# Reshaping a nanobody against an AP complex sigma subunit

The target was AP complex subunit sigma, from Mesangiospermae.

Target sequence: MIKAVMVINTLGKPRLSKFYEFQPAEKQQELIRHVYAVLSNRPENVSNFIRSLGSIFGQDTRLVYKHYATLYFVFLFDNSENELAMLDLIQVFVETLDKCFRSVCELDVVFNYSKMHTILDEIILGGQVLETDSVEVMKAIEEITKLESTTSASTLINKSIPSWWAR

Starting nanobody, numbered sequentially rather than by an antibody scheme: EVQLVESGGGVVQPGGSLRLSCAASGFTFSIAAMYWYRQAAGIERELIASITSSGRTRYVKSVKGRFTISRDNSENTMYLQMNSLRAEDTGLYYCATDARPRGDDIPLHHWGQGTLVTVSS

A model of the two together, with the target as the first chain:
Amino acid sequence: MIKAVMVINTLGKPRLSKFYEFQPAEKQQELIRHVYAVLSNRPENVSNFIRSLGSIFGQDTRLVYKHYATLYFVFLFDNSENELAMLDLIQVFVETLDKCFRSVCELDVVFNYSKMHTILDEIILGGQVLETDSVEVMKAIEEITKLESTTSASTLINKSIPSWWAR
Amino acid sequence: EVQLVESGGGVVQPGGSLRLSCAASGFTFSIAAMYWYRQAAGIERELIASITSSGRTRYVKSVKGRFTISRDNSENTMYLQMNSLRAEDTGLYYCATDARPRGDDIPLHHWGQGTLVTVSS
């Protein structure tokens, strides 16, 4: 099971967090702070896998991350998940965001928080992997965009930017 | 303000069926993932079924094949069809969502009040 997804900037500010197991708000903040402490002290030349996180994360919790621009993309998961598959899934998430925002940055996450969650939900749903192919994720997002935004401009070709993505 | 109202709970015999509804308001339902949780007496709420805004679904093992989550975006309503009900399915059933304001530190879920399902002979 995937336990949580976090996007944390290089200053330790959470920009997105999703806990698939229920956690009280104060516990969520504590977990985010500890994740940042681990990541911010990590050398650049070590693996993106952290298998020993200490008791605060519970038993058998593992972490994978990707540092992209000013952001750490972080998945927490249990032993039922494959570590390499989780790293590939982070890559799918980042690639999808890059396609949606043309080189995703921290401000895109801040100003489009609901859209970030919508995208993540097409990849991971209820702590379970939903989709591993960024092309299929993009198709699902395009379908959601059509369902939400219907304007006279919606008859334009695919080059038209729906209002959902306009910025 | 996000509001979620569950309905359709009741008393049913083992092997019976119920259909729960969740009426949603105060957010853009069509872009939000929706969830069903249940809570038996003395235990924490557990996630049992999930549905994306595009209609893709996931279930926990204990309900897979017996329960079906669905949504009607035109009615802002989510459903849970529960078939082949068992005594262990007894509990409060909550709908939840991740809908939240932009840029805020947002809790993972907004919750309804719950609807009681009792499976007894």
């Amino acid at each position: 099971m995937i336990k949580a997804v976090m996007v944390i900037n290089t200053l330790g500010k959470p920009r997105l967090s999703k806990f698939y197991e229920f956690q009280p708000a104060e516990k969520q903040q504590e977990l985010i702070r500890h994740v940042y402490a681990v990541l911010s002290n990590r050398p650049e030349n070590v693996s993106n896998f952290i298998r020993s996180l200490g008791s605060i994360f519970g038993q058998d919790t593992r972490l994978v991350y990707k540092h992209y621009a000013t952001l750490y993309f972080v998945f927490l998961f249990d032993n039922s998940e494959n570590e390499l598959a989780m790293l590939d899934l982070i890559q799918v998430f980042v690639e999808t965001l890059d396609k949606c925002f043309r080189s995703v940055c921290e401000l895109d996450v801040v100003f489009n928080y609901s859209k970030m969650h919508t995208i993540l939900d097409e990849i991971i749903l209820g702590g379970q992997v939903l989709e591993t192919d960024s092309v299929e994720v993009m198709k699902a997002i395009e379908e959601i965009t059509k369902l939400e935004s219907t304007t006279s401009a919606s008859t334009l070709i695919n080059k038209s930017i729906p209002s959902w993505w306009a910025r | 303000e996000v509001q979620l109202v569950e309905s359709g709970g009741g008393v049913v015999q083992p092997g019976g069926s119920l259909r729960l509804s969740c009426a949603a308001s105060g957010f853009t339902f069509s872009i939000a993932a929706m969830y069903w949780y249940r809570q038996a007496a003395g235990i924490e709420r557990e996630l049992i079924a999930s549905i994306t805004s595009s209609g893709r679904t996931r279930y926990v093992k204990s309900v897979k094949g017996r329960f079906t989550i669905s949504r009607d975006n035109s009615e802002n309503t989510m459903y849970l069809q529960m078939n082949s009900l068992r005594a262990e399915d007894t509990g409060l059933y909550y709908c939840a969502t991740d809908a939240r304001p932009r840029g805020d530190d947002i809790p993972l879920h907004h919750w309804g009040q719950g609807t009681l399902v009792t499976v007894s002979s």

All structures and binding outcomes described here were computed predictions, and none was measured experimentally.

## CDR2 and the middle of CDR3

The first step changed the binder's Ser50 to Gly, in CDR2, and was predicted to be harmful. Serine had rested against target Leu125, and without that side chain the nanobody could not be placed reliably. The lost contact or glycine's greater flexibility may have been responsible. The starting design remained the running best.

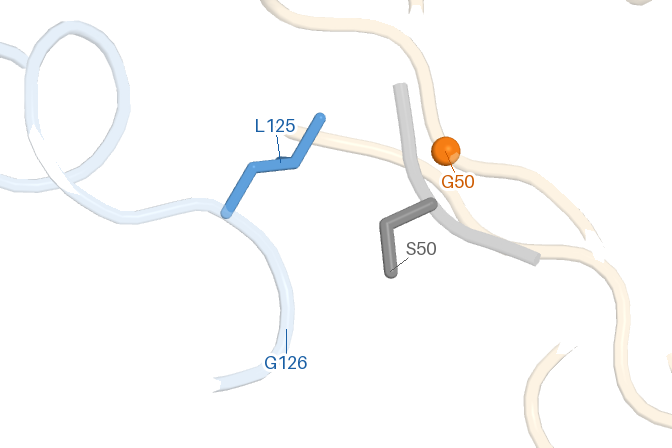
Ser50 to Gly beside target Leu125 and Gly126, with the old side chain gray, the new one orange and target residues blue. Only one of the repeated predictions is pictured each time, with dashes for its possible hydrogen bonds; the description keeps to bonds found in a majority of the models.

Changing Arg102 to Pro, in CDR3, came out ahead in the prediction and was kept. Arginine had only grazed target Arg167, and proline just brushed target Val110 and Tyr113. Elsewhere, binder Tyr35 gained a hydrogen bond to target Asp121, and binder Asp98 no longer sat near that like-charged residue. Proline restricts the backbone, so it may have acted through the loop's shape.

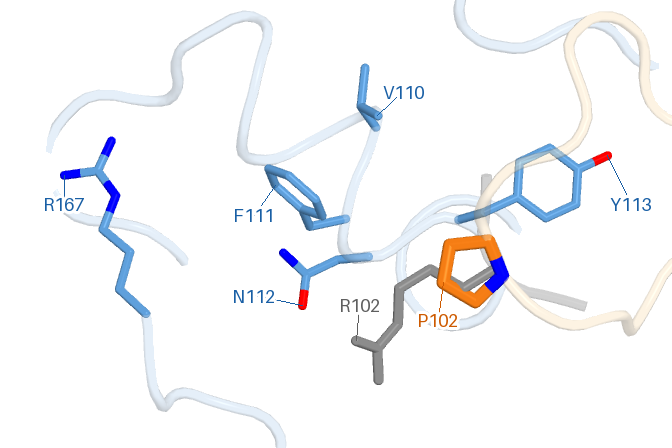
Arg102 to Pro, with target Val110, Tyr113 and Arg167.

The next step combined Ser50 to Phe with Pro102 to Ile, gave a poorer predicted binder and was discarded. No dependable binding arrangement emerged. An aromatic ring may have crowded target Leu125, or CDR3 may have missed proline's rigidity, but the effects could not be separated.

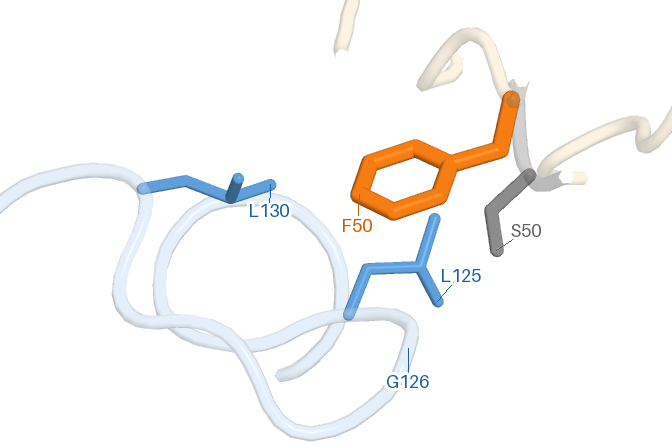
Ser50 to Phe, with target Leu125, Gly126 and Leu130.

## The flanks of CDR3

Substituting His109 to Met was expected to hurt, so histidine stayed. It had formed a hydrogen bond to the backbone of target Phe19, which methionine's nonpolar side chain could not replace. That loss may explain why the nanobody's position became uncertain.

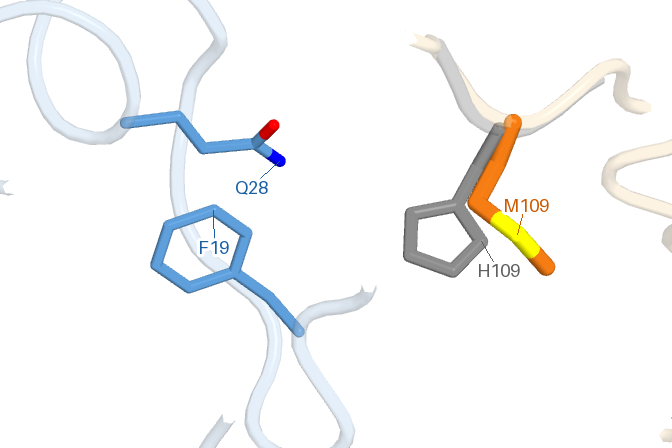
His109 to Met, with target Phe19 and Gln28.

Asp98 to Phe together with His109 to Tyr was predicted to be deleterious and was dropped. Binder Asp98 had formed a salt bridge with target Lys18 and lain against target His117, while binder His109 held the backbone of target Phe19. The variant had no reliable placement. Phenylalanine cannot pair with a charge, though either substitution could have been at fault.

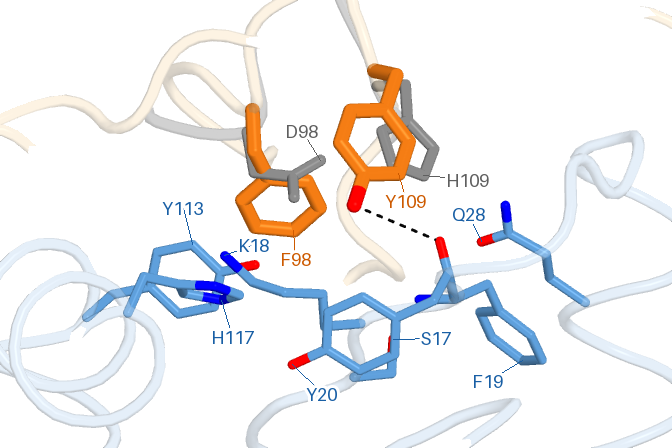
Asp98 to Phe and His109 to Tyr, with target Lys18, Phe19 and His117.

Pro107 to Trp gave a better predicted binder, which became the running best. Proline had touched target Ser17 and Tyr113, whereas tryptophan lay along Tyr113, Ser114 and His117 of a target helix. Its broad ring probably covered that surface more fully. Binder His109 also settled against target Phe22, and binder Tyr35 traded its hydrogen bond to target Asp121 for contact with target Leu125.

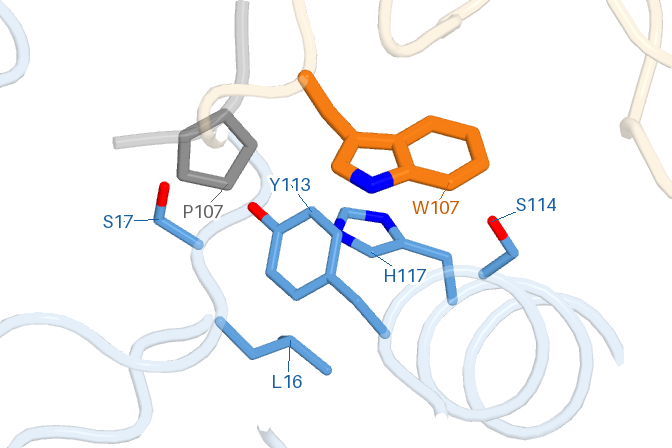
Pro107 to Trp, with target Ser17, Tyr113, Ser114 and His117.

## The CDR2 turn and the surface around target Tyr113

In CDR2, Ser53 to Ile with Arg56 to Thr was predicted to be neutral, and the running best stood. Position 53 went from resting on target Ile144 to skimming target Glu148. Threonine kept neither arginine's salt bridge to target Glu131 nor its hydrogen bond to the backbone of target Leu130. The nanobody shifted, and new contacts, including binder Tyr35 with target Asp121, may have offset those losses.

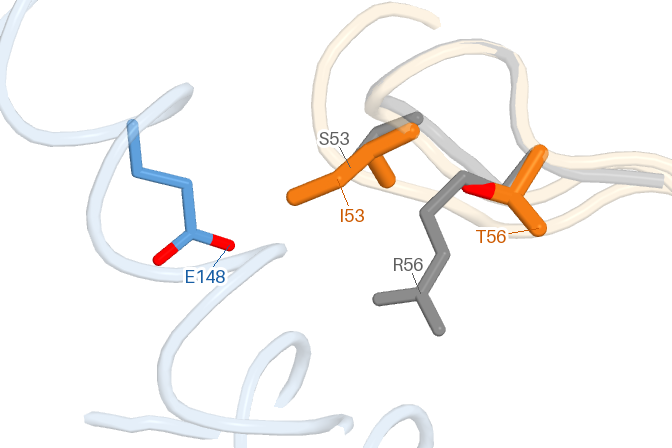
Ser53 to Ile and Arg56 to Thr, with target Glu148 and the old binder overlaid on the new pose.

Reverting Trp107 to Pro while changing His109 to Gln came out about level in the prediction and was not adopted. Proline retained only target Tyr113, and glutamine left target Phe22 for a faint touch on target Phe19. Binder framework residues Glu44 and Arg45 met that same Phe22 instead. Such compensation could explain the tie, suggesting that tryptophan's advantage depended on its surroundings.

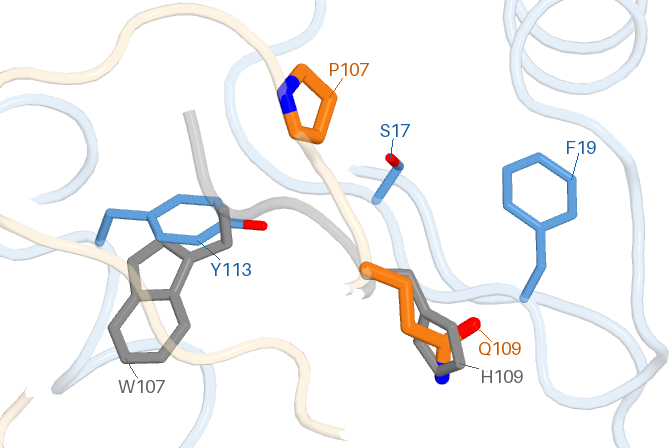
Trp107 to Pro and His109 to Gln, with target Ser17, Phe19 and Tyr113 and the old binder overlaid on the new pose.

Arg100 to Lys, in CDR3, was predicted to be harmless but brought no gain, so arginine remained. Both long, positively charged side chains leaned on target Tyr113, a contact that apparently did not need arginine's guanidinium group.

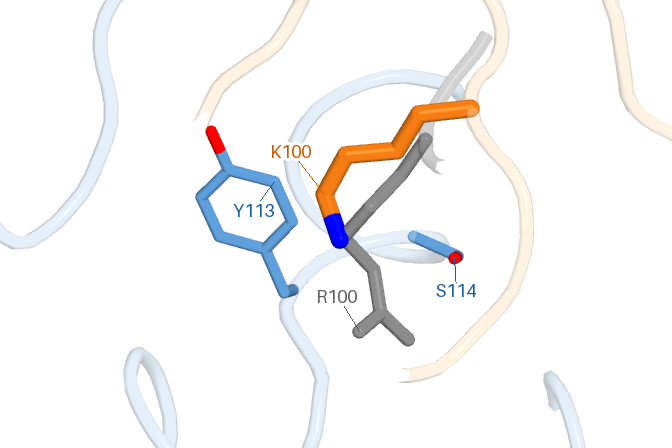
Arg100 to Lys, with target Tyr113 and Ser114.

## The three loops and the target's helices

Ser30 to Arg in CDR1, paired with Arg100 to Pro, was expected to help, and both were carried forward. Serine had lacked a stable partner, while the longer arginine just reached target Leu147, Glu148 and Thr151. Position 100 gave up target Tyr113 for a glancing contact with target Ser114, and binder Tyr37 met target Phe22. These modest changes did not reveal which substitution mattered.

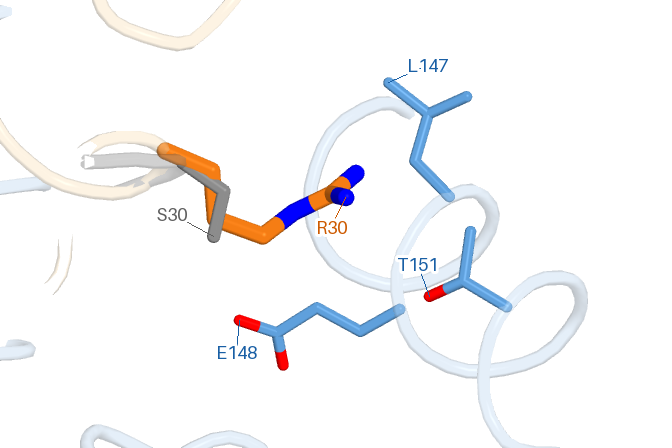
Ser30 to Arg, with target Leu147, Glu148 and Thr151.

Thr57 to Pro in CDR2 and Ile106 to Tyr in CDR3 came out far behind in the prediction and were rejected. The contacts explained little: position 57 still grazed target Leu130, and tyrosine kept isoleucine's contact with target Gln29 while adding a hydrogen bond. Binder Leu47 did lose target Gly126. Proline, lacking a backbone amide hydrogen, may have disturbed CDR2.

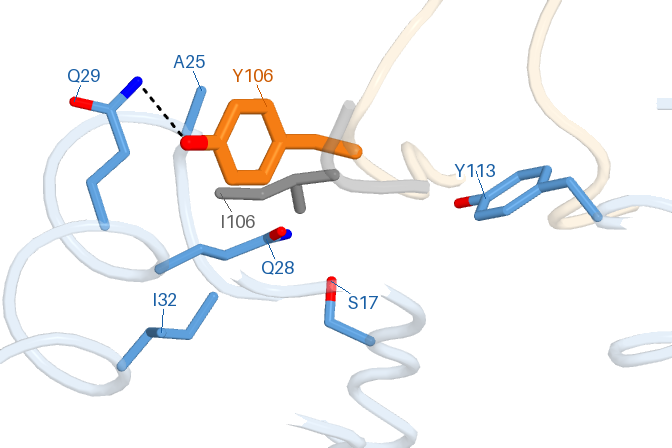
Ile106 to Tyr, with target Ala25, Gln28 and Gln29.

Ala33 to Lys in CDR1, with Ile106 to Ser, was predicted to be harmful and was set aside. Alanine had sat against target Asp121, and lysine added a salt bridge to it, but serine lost isoleucine's contact with target Gln29 and the nanobody adopted a different pose. Lysine may have been too long for the original fit, despite its complementary charge.

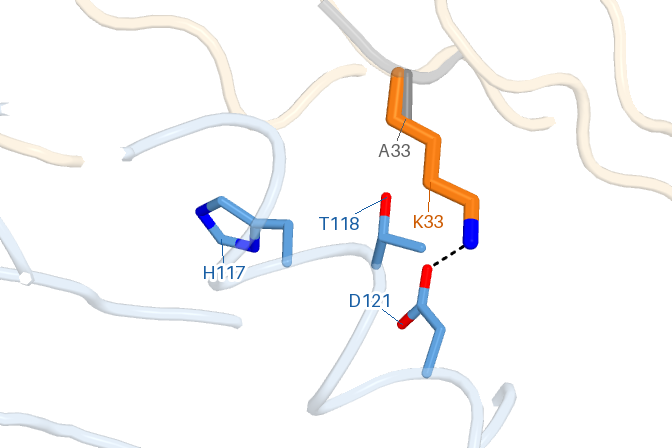
Ala33 to Lys, with target His117, Thr118 and Asp121 and the old binder overlaid on the new pose.

## Around the target loop from Leu125 to Leu130

Ser50 to Asp yielded a poorer predicted binder, and serine was retained. Aspartate still touched target Leu125, and binder Arg56, Arg58 and His109 even gained hydrogen bonds to the target's backbone. The cost of placing a charge against a nonpolar leucine may have outweighed them. Taken with glycine and phenylalanine, this suggested a preference for a small, uncharged side chain.

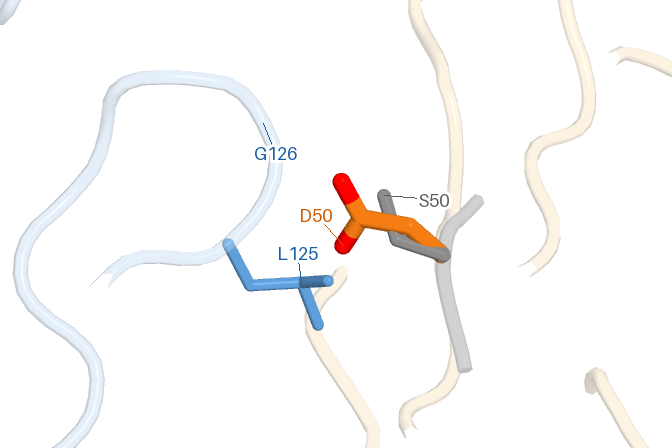
Ser50 to Asp, with target Leu125 and Gly126.

Arg30 to Val with Arg56 to Phe was predicted to be strongly deleterious, and neither was kept. In the running best, binder Arg30 made only light contacts, while binder Arg56 formed a salt bridge with target Glu122 and rested on target Leu130. The variant could not be positioned with confidence. Since threonine had been tolerated at 56 in an earlier pair, lost charge there seemed an incomplete explanation; the bulky ring or the valine may have contributed.

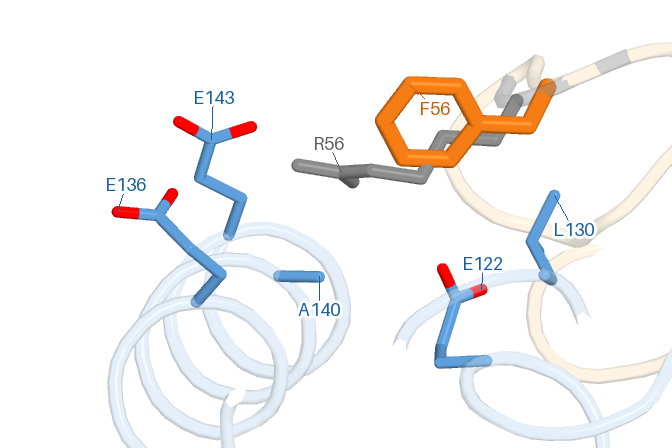
Arg56 to Phe, with target Glu122, Leu130 and Ala140.

## CDR1 and its CDR3 neighbours

Ile31 to Tyr in CDR1, with Pro102 to Met, was predicted to be beneficial and became the running best. Tyrosine preserved the backbone hydrogen bond to target Thr118 and the contact with target Trp164, while reaching target Ile144 and hydrogen bonding to target Glu148. The backbone of binder Trp107 also gained a hydrogen bond to target Gln28. Neither residue at 102 had a lasting contact by then, making tyrosine the likelier contributor, though it was not tested alone.

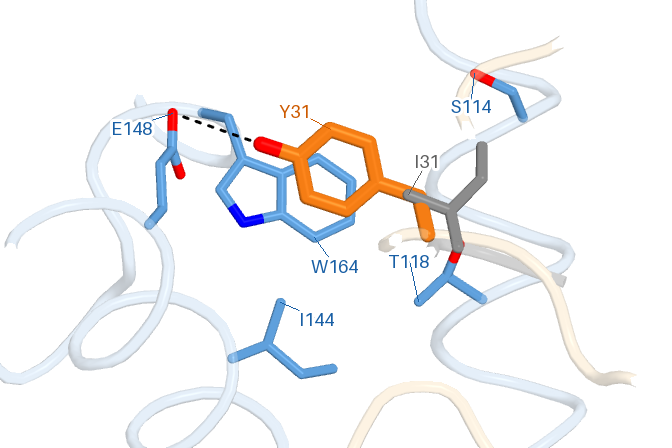
Ile31 to Tyr, with target Thr118, Ile144, Glu148 and Trp164.

Tyr31 to Phe with Pro100 to Asp came out ahead in the prediction, and both were adopted. Phenylalanine lost the hydrogen bond to target Glu148 but kept target Thr118, Ile144 and Trp164, suggesting that the ring mattered more than the hydroxyl. Aspartate, like proline, only brushed target Tyr113, and binder Arg56 and Arg58 lost packing against target Leu130. The contacts did not explain the gain.

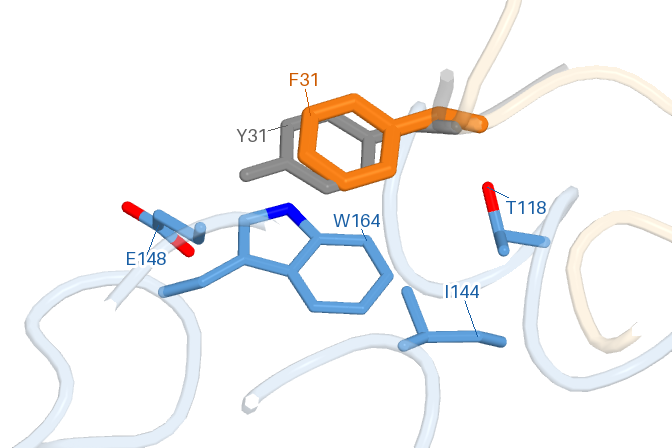
Tyr31 to Phe, with target Thr118, Ile144, Glu148 and Trp164.

Tyr35 to Ala in CDR1, with Asp98 to Glu, gave a far poorer predicted binder and was discarded. Alanine could not reach target Leu125 as tyrosine had, whereas glutamate preserved the salt bridge to target Lys18. The missing ring was the more visible loss, although the longer acid may also have strained CDR3.

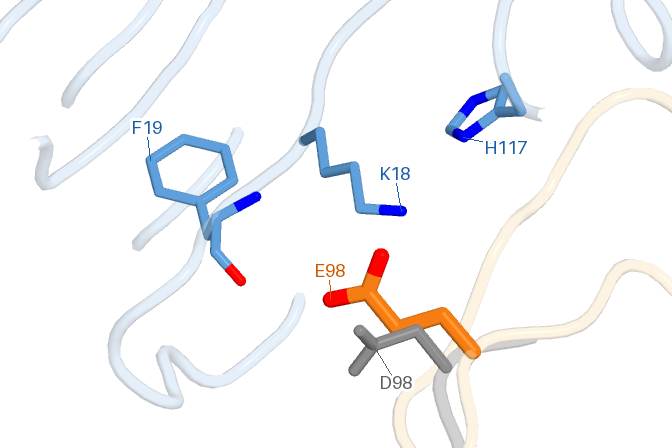
Asp98 to Glu, with target Lys18, Phe19 and His117.

## The whole interface

The best design overall differed from the start by Ser30 to Arg, Ile31 to Phe, Arg100 to Asp, Arg102 to Met and Pro107 to Trp. It was a far better predicted binder, with a confidently modelled interface.

Final sequence: EVQLVESGGGVVQPGGSLRLSCAASGFTFRFAAMYWYRQAAGIERELIASITSSGRTRYVKSVKGRFTISRDNSENTMYLQMNSLRAEDTGLYYCATDADPMGDDIWLHHWGQGTLVTVSS

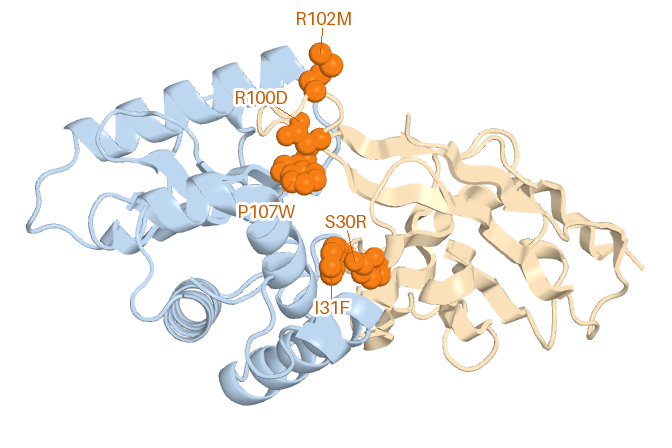
The final complex, with the target pale blue, the binder pale orange and side chains that differ from the start as orange spheres.

The predictions favored aromatic side chains on the target's helical surfaces: binder Phe31 against target Ile144 and nearby Trp164, and binder Trp107 along target Tyr113, Ser114 and His117. At target Leu125, they favored a small, neutral serine at binder position 50 and, less certainly, the ring of binder Tyr35.

Polar contacts completed the preferred interface. Binder Asp98 paired with target Lys18, while binder Thr52 and Ser54, never varied, hydrogen bonded to target Glu122. Binder position 109, beside target Phe22, suited histidine and perhaps tolerated glutamine. Binder positions 30, 100 and 102 made little direct contact in the end, so their preferences remained unclear.

The predictions argued against glycine or aspartate at binder position 50 and methionine at 109. Paired substitutions also cast doubt on bulk at 33 and 50, phenylalanine at 56 and 98, and proline at 57. An added hydrogen bond or salt bridge did not by itself ensure better predicted binding; the favored designs extended their packing while keeping small residues where the fit appeared tight.